User: The target is pilus assembly protein CpaE from Micrococcales.

Target sequence: MISWDLALALREAGVRWHPASGDRFRLLGVGPEGDVFTVSDMTIEPHEFDTGVVLGFNGTTEWALDSVALEDALWHPLESQLRALLGGTFRWLQRFVEDDDHPAYLVEIELAGRKVSFRGHDPADAYGEALLHLVMASSGPDSGREVAT

Starting nanobody, numbered sequentially: EVQLVESGGGLVQPGGSLRLSCAASRFSISRFDLYWVRQAPGKGLEWVSEIKQDGSDTKYPDSVKGRFTISRDNAKNTLYLQMNSLRPEDTAVYYCAARLAGRVTDDPLDFDYRGQGTLVTVSS

Predicted complex (target, then binder):
């Protein structure tokens, strides 16, 4: 699963979350040691009362006690979601073994004809580092590449 | 938008000291490995110092080891280079540079961002 720090960096760089069933998140107020939650399908039914219509969540009308504000949730995108956000820039993922049989992953993307690679111990972190670079390159006035010599 | 701006350069006598600063704007340095590189008159870029994202690992070439100290302050979004025992061969334009910590490259001078530079002149 993508690390807390990288998920937070993606959010700070402007990656927006549009929640869907199966998505994972943590609560910002709890921090990186908090539980991971999964968005689930909910049955939402209108219930009519004398004071108006209230939406019930899985059979309850106390949804205000069971809800979380979107701004208080930190999305932890899945590997497939990260790859989809890379879109046409994505080239490949490679798994290899580093020191002491520790697996590592390398993601390559291509930007304006230049190939750039990113490493992580989890595939989601390698994809996430690549996405962070892509998003930051898109927000600057220049690609930021510097030529030596 | 995204900028690295060096300051603190100037004229100094041999054996003197200078402290360079590099302020980052419109991005956080916290996810970056940071570097100082320099270009002496008529020469190519030379790597001068590296500090890892977490600040725990610093590296220097033999030409400056023991005289230069790199440091970072993520809360102030600033990189520093303390230069002591300066020599005439240290005369150069000094640039700060940044590369995302997760990025892999075979080119030690392949940076995501580089500043405009500050001139250091060491002259008797």
């Amino acid at each position: 699963m993508i690390s807390w720090d990288l998920a937070l960096a993606l959010r700070e760089a402007g990656v927006r979350w549009h929640p869907a069933s199966g998505d994972r998140f943590r609560l910002l107020g709890v921090g990186p040691e908090g539980d991971v939650f999964t968005v689930s399908d909910m049955t939402i039914e209108p219930h009519e009362f004398d004071t108006g219509v209230v939406l019930g969540f899985n059979g309850t009308t106390e949804w205000a006690l069971d809800s979380v504000a979107l701004e208080d949730a930190l999305w932890h995108p899945l590997e497939s979601q990260l790859r989809a956000l890379l879109g046409g820039t994505f080239r490949w993922l490679q798994r290899f073994v580093e020191d002491d049989d520790h697996p590592a992953y390398l993601v390559e993307i291509e930007l304006a004809g230049r190939k750039v690679s990113f490493r992580g111990h989890d595939p989601a972190d390698a994809y996430g580092e690549a996405l962070l670079h892509l998003v930051m390159a898109s927000s600057g006035p220049d690609s930021g590449r510097e030529v030596a010599t | 938008e995204v900028q690295l701006v060096e300051s603190g350069g100037g004229l100094v006598q041999p054996g003197g000291s200078l402290r360079l600063s590099c302020a980052a704007s419109r991005f956080s340095i916290s996810r970056f490995d940071l570097y100082w590189v320099r270009q002496a008159p008529g020469k190519g870029l030379e790597w001068v110092s590296e500090i890892k994202q977490d600040g725990s690992d610093t590296k220097y070439p033999d030409s400056v080891k023991g005289r230069f100290t790199i440091s970072r302050d993520n809360a102030k979004n600033t990189l520093y280079l303390q230069m002591n025992s300066l020599r005439p061969e240290d005369t150069a334009v000094y640039y700060c540079a940044a590369r995302l910590a997760g990025r892999v490259t075979d080119d030690p001078l392949d940076f995501d961002y580089r500043g405009q530079g500050t001139l250091v002149t060491v002259s008797s």

Expert: Every structure and outcome here is a computed prediction, with no lab measurement behind it.

User: Does D110S in the binder favour or disfavour binding?

Expert: It is predicted to disfavour binding. Binder Asp110 forms a salt bridge with target Arg114, and with serine the complex cannot be placed reliably. Losing that charge pair is the likely cause. The starting design remains the current lead.

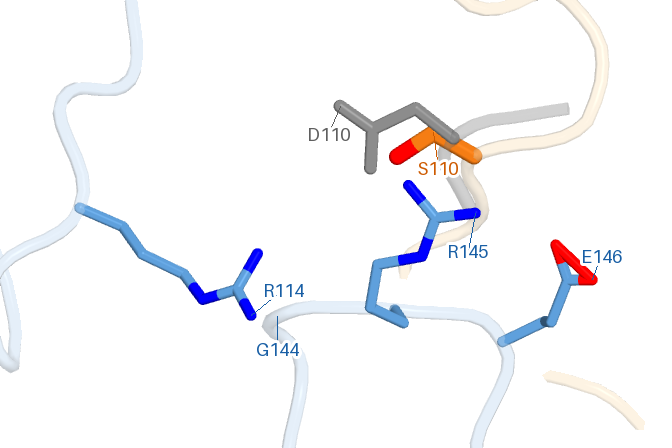
D110S near target Arg114 and Glu146, with the old side chain gray, the new one orange and target residues blue. Each close-up shows one of several predicted models, with close polar atoms joined by dashes; the text goes by what most predictions agree on, which may be fewer bonds.

User: Does G102K weaken or strengthen the association?

Expert: It strengthens the modelled association. Binder Lys102 keeps glycine's backbone hydrogen bond with target Arg119 and adds contact with target Glu129, whose acidic side chain plausibly suits a positive neighbour. This mutant becomes the current lead.

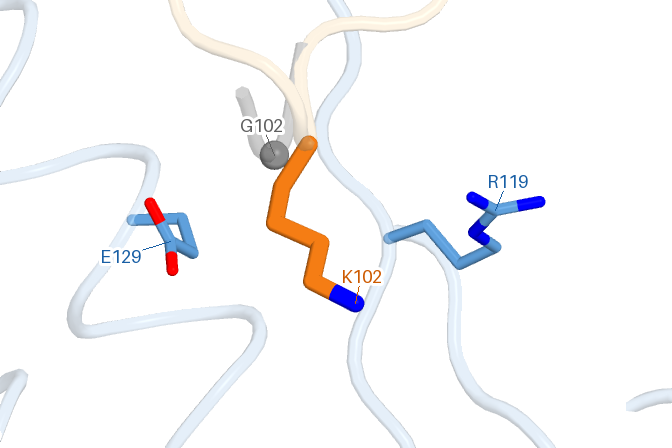
G102K with target Arg119 and Glu129.

User: What is the expected affinity change for T105E/F111L?

Expert: An increase is expected, and both changes carry forward. Neither position touches the target consistently before or after, and binder Asp112 loses its hydrogen bond to target His133. The contacts don't explain the gain, and this mutant cannot separate the two changes.

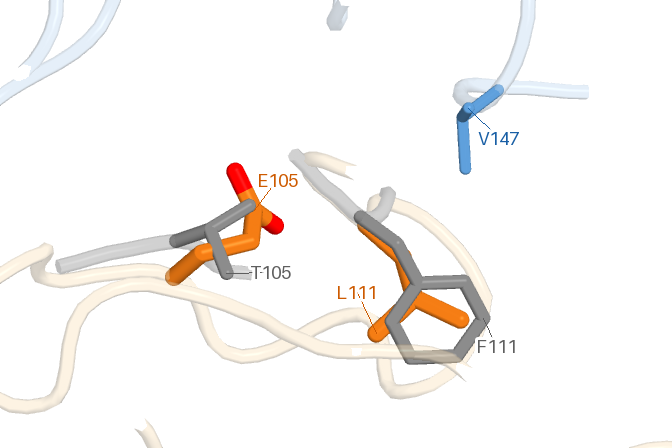
T105E/F111L with target Val147.

User: Characterise the binding outcome of L111Y.

Expert: Impaired binding is predicted, so Leu111 stays. Neither leucine nor tyrosine makes a lasting target contact here. The hydrogen bond from binder Asp112 to target His133 returns, which leaves the decline unexplained.

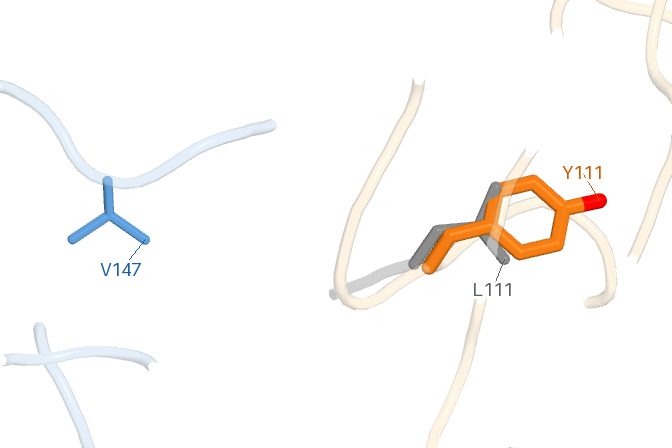
L111Y with target Val147.

User: Rate D112N: helps, hurts, or neutral?

Expert: It hurts predicted binding badly and is dropped. Binder Asp112 rests against target His133, while asparagine hydrogen-bonds to it. Binder Leu100 and Arg103 also gain contacts with target Met136 and His133, respectively. Since asparagine is similar in size but neutral, the negative charge may matter more than these additions.

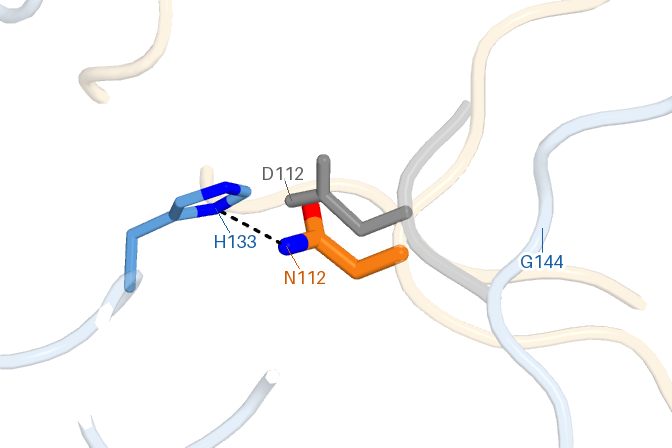
D112N with target His133 and Gly144.

User: Tell me whether L109R/D110A affects binding.

Expert: It seems to: predicted binding weakens sharply, and the current lead stands. Binder Leu109 has no regular target contact, but Asp110 pairs with target Arg114, and the mutant has no dependable bound arrangement. That echoes D110S, although the new arginine may share the blame.

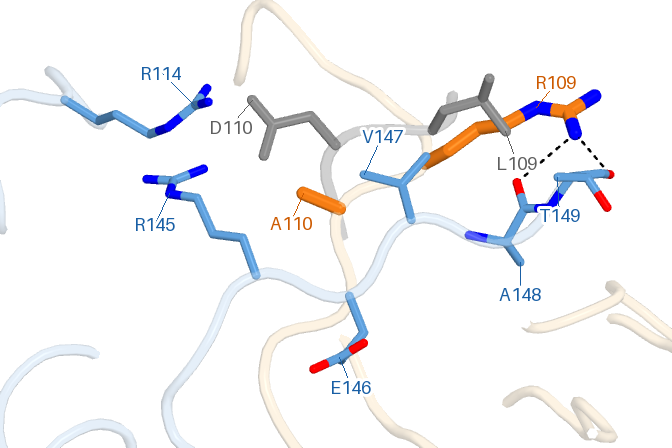
L109R/D110A with target Arg114 and Arg145 through Thr149.

User: Does D112L favour or disfavour binding?

Expert: It strongly disfavours binding in the prediction and is not kept. Leucine retains contact with target His133 and reaches Ala137, while binder Tyr113 gains a hydrogen bond to the backbone of target Met136. Extra nonpolar contact apparently cannot replace the carboxylate.

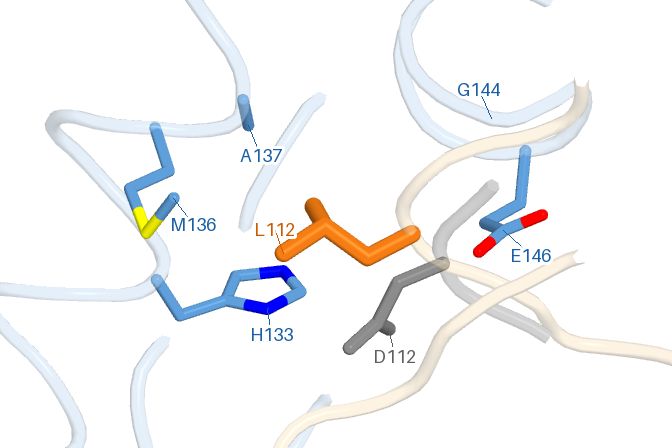
D112L with target His133, Met136 and Ala137.

User: Does D112R weaken or strengthen the association?

Expert: It greatly weakens the modelled association, so Asp112 stays. Aspartate lies against target His133, whereas arginine leaves the binder's placement uncertain. Reversing the charge and adding bulk may both contribute.

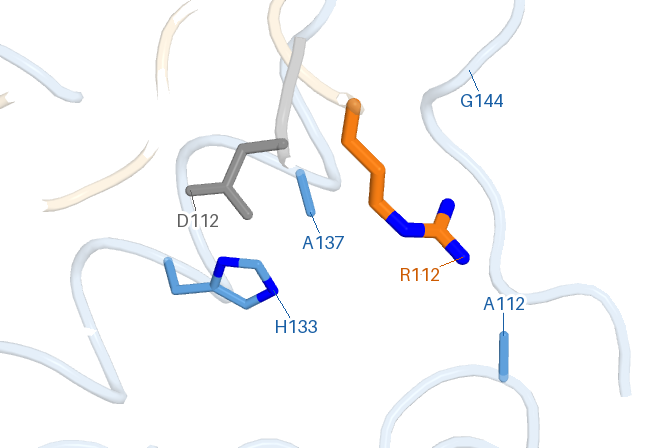
D112R with target Ala112, His133 and Ala137.

User: What is the expected affinity change for L100S?

Expert: An increase is expected, making this the current lead. Binder Leu100 sits against target His133, while serine only grazes target Phe118 and Glu129. Binder Arg31 trades target Leu6 for Leu132, and binder Phe32 leaves target Met136. A small polar residue may let the loops settle better against the target's helix.

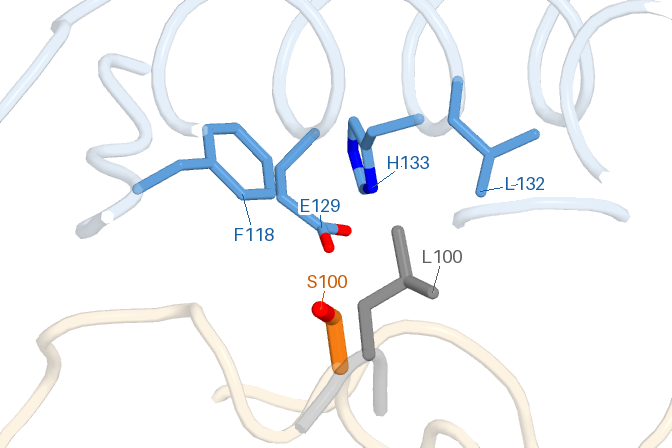
L100S with target Phe118, Glu129, Leu132 and His133.

User: Characterise the binding outcome of K102G.

Expert: Predicted binding is impaired. Glycine preserves the backbone hydrogen bond with target Arg119 but gives up the contact with target Glu129. This reversal supports a contribution from the lysine side chain, which is retained.

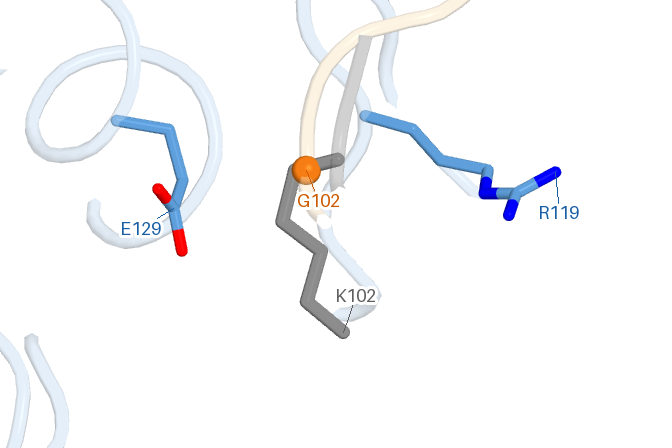
K102G with target Arg119 and Glu129.

User: Rate Y113V: helps, hurts, or neutral?

Expert: It hurts computed binding, so Tyr113 stays. The binder's tyrosine leans on target Met136, which the shorter valine scarcely reaches. Binder Phe32 regains contact with Met136, and binder Val104 and Glu105 add contacts with target Ser117, but these apparently don't make up for the ring.

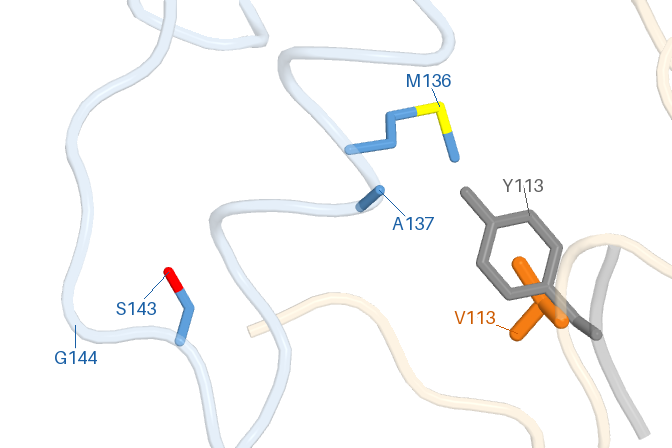
Y113V with target Met136, Ala137 and Gly144.

User: Tell me whether K102R/V104S affects binding.

Expert: It seems to: modelled binding weakens, and neither change is kept. Binder Arg102 preserves lysine's contacts with target Arg119 and Glu129. Binder Ser104 keeps the backbone bond with target Ser117 and adds another hydrogen bond, but loses valine's packing against target Leu106 and Arg119. Binder Glu105 also bonds to Ser117, and binder Phe32 meets target Met136. The lost packing is a plausible cause, though neither change is isolated.

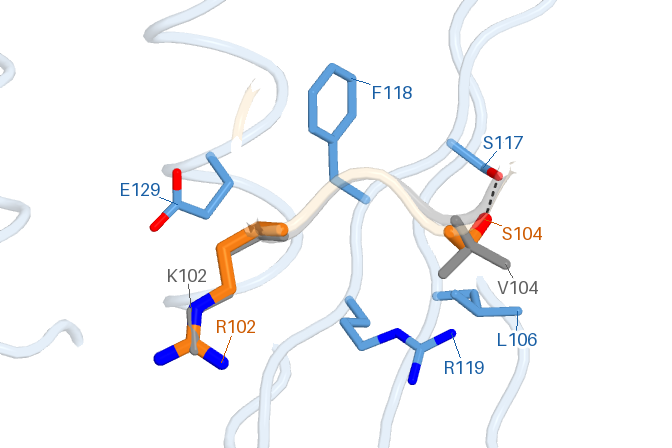
K102R/V104S with target Leu106, Ser117, Arg119 and Glu129.

User: Does F27L/Y113V favour or disfavour binding?

Expert: It is predicted to disfavour binding strongly, and the current lead stands. Binder Leu27 presses on target Met136, which Phe27 only brushes, while position 113 loses its hold there. Binder Val2 gains contacts with target Ala13 and Met136, binder Arg26 bonds to the backbone of target Glu12, and binder Arg31 leaves target Leu132. The drop exceeds that of Y113V alone, suggesting that F27L adds a cost in this combination.

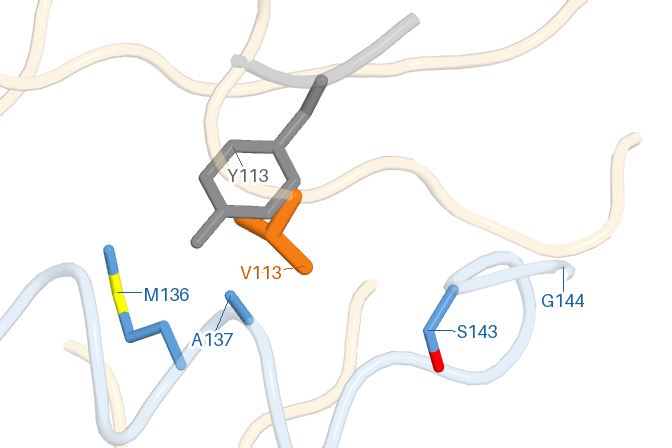
Y113V, from F27L/Y113V, with target Met136, Ala137 and Gly144.

User: Does E105T weaken or strengthen the association?

Expert: It does neither appreciably in the prediction, so Glu105 stays. Neither residue holds a consistent target contact, although binder Phe32 gains target Met136 and binder Arg103 bonds to the backbone of target Ser117. This hints that F111L drives the earlier paired gain, though the background now includes Ser100.

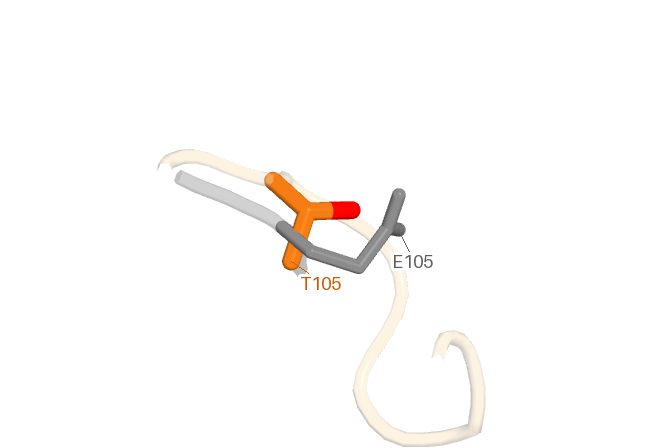
E105T, with no target residue near enough to draw.

User: What is the expected affinity change for D54G/L109D?

Expert: A large decrease is expected, and both changes are dropped. Neither original residue engages the target steadily, nor does Gly54. Binder Asp109 gains packing and a backbone hydrogen bond with target Val147, while binder Val104 and Glu105 add contacts along the target's Val116–Ser117 strand. These gains don't explain the loss, and either change could be responsible.

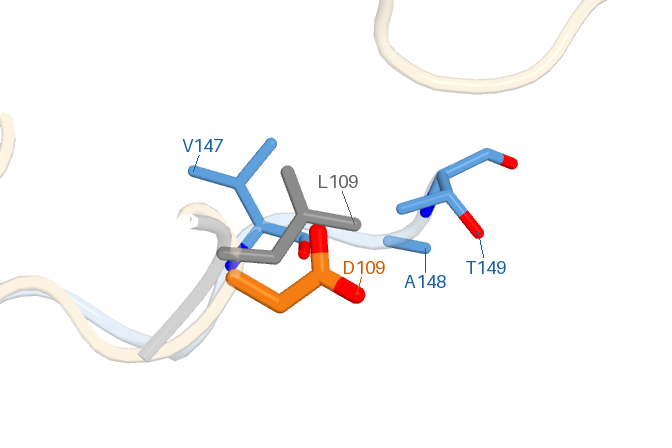
L109D, from D54G/L109D, with target Val147, Ala148 and Thr149.

User: Characterise the binding outcome of D112N now that Ser100 is present.

Expert: Predicted binding is again severely impaired, so Asp112 stays. Asparagine still touches target His133, but the binder shifts. Its Val2 and Phe32 reach target Met136, its Arg31 swaps target Leu132 for Leu6, and its Val104 loses target Arg119. Removing this charge appears costly in both backgrounds.

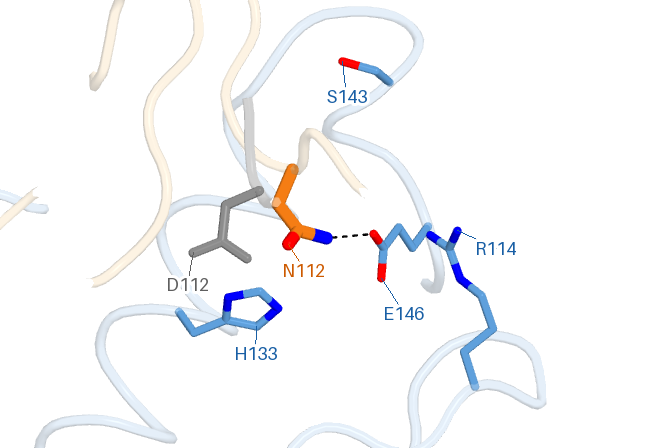
D112N with target Arg114, His133, Ser143 and Glu146.

User: Which design comes out best overall?

Expert: The current lead, L100S/G102K/T105E/F111L. Its predicted binding is far better than the starting design's, with moderate confidence in the modelled interface.

Final sequence: EVQLVESGGGLVQPGGSLRLSCAASRFSISRFDLYWVRQAPGKGLEWVSEIKQDGSDTKYPDSVKGRFTISRDNAKNTLYLQMNSLRPEDTAVYYCAARSAKRVEDDPLDLDYRGQGTLVTVSS

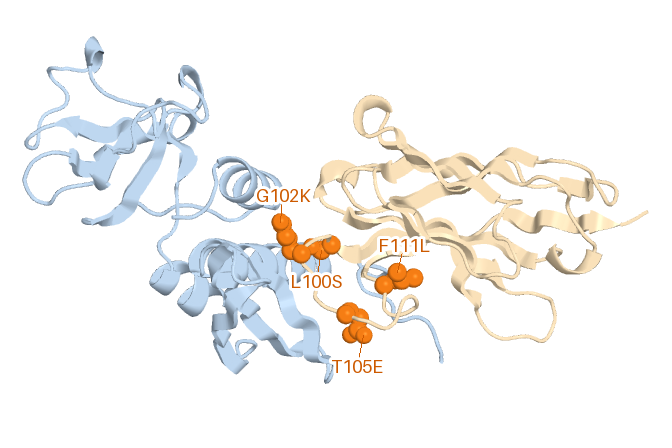
The whole final complex, with the target pale blue, the binder pale orange and side chains that differ from the start as orange spheres.

User: What does this target want from a binder?

Expert: The predictions favour an interface carried mainly by CDR3, spanning a target strand and helix. Along the strand, binder positions 102 and 104 make backbone hydrogen bonds with target Arg119 and Ser117. Lysine is preferred over glycine at 102, where it reaches target Glu129, also the salt-bridge partner of binder Arg31. Binder Arg103 lies against target Val116 and Phe118, and a nonpolar residue such as valine at 104 probably suits target Leu106.

They also favour two binder aspartates: Asp110 opposite target Arg114, and Asp112 beside target His133. Tyrosine does better than valine at binder position 113, against target Met136. Serine is preferred over leucine at binder position 100, and leucine over tyrosine at 111, for less clear reasons.

The changes to avoid are replacing either aspartate, shortening Tyr113 to valine, and the pairs K102R/V104S and D54G/L109D. Extra contacts alone are a poor guide, since several mutants gain them while their predicted binding falls.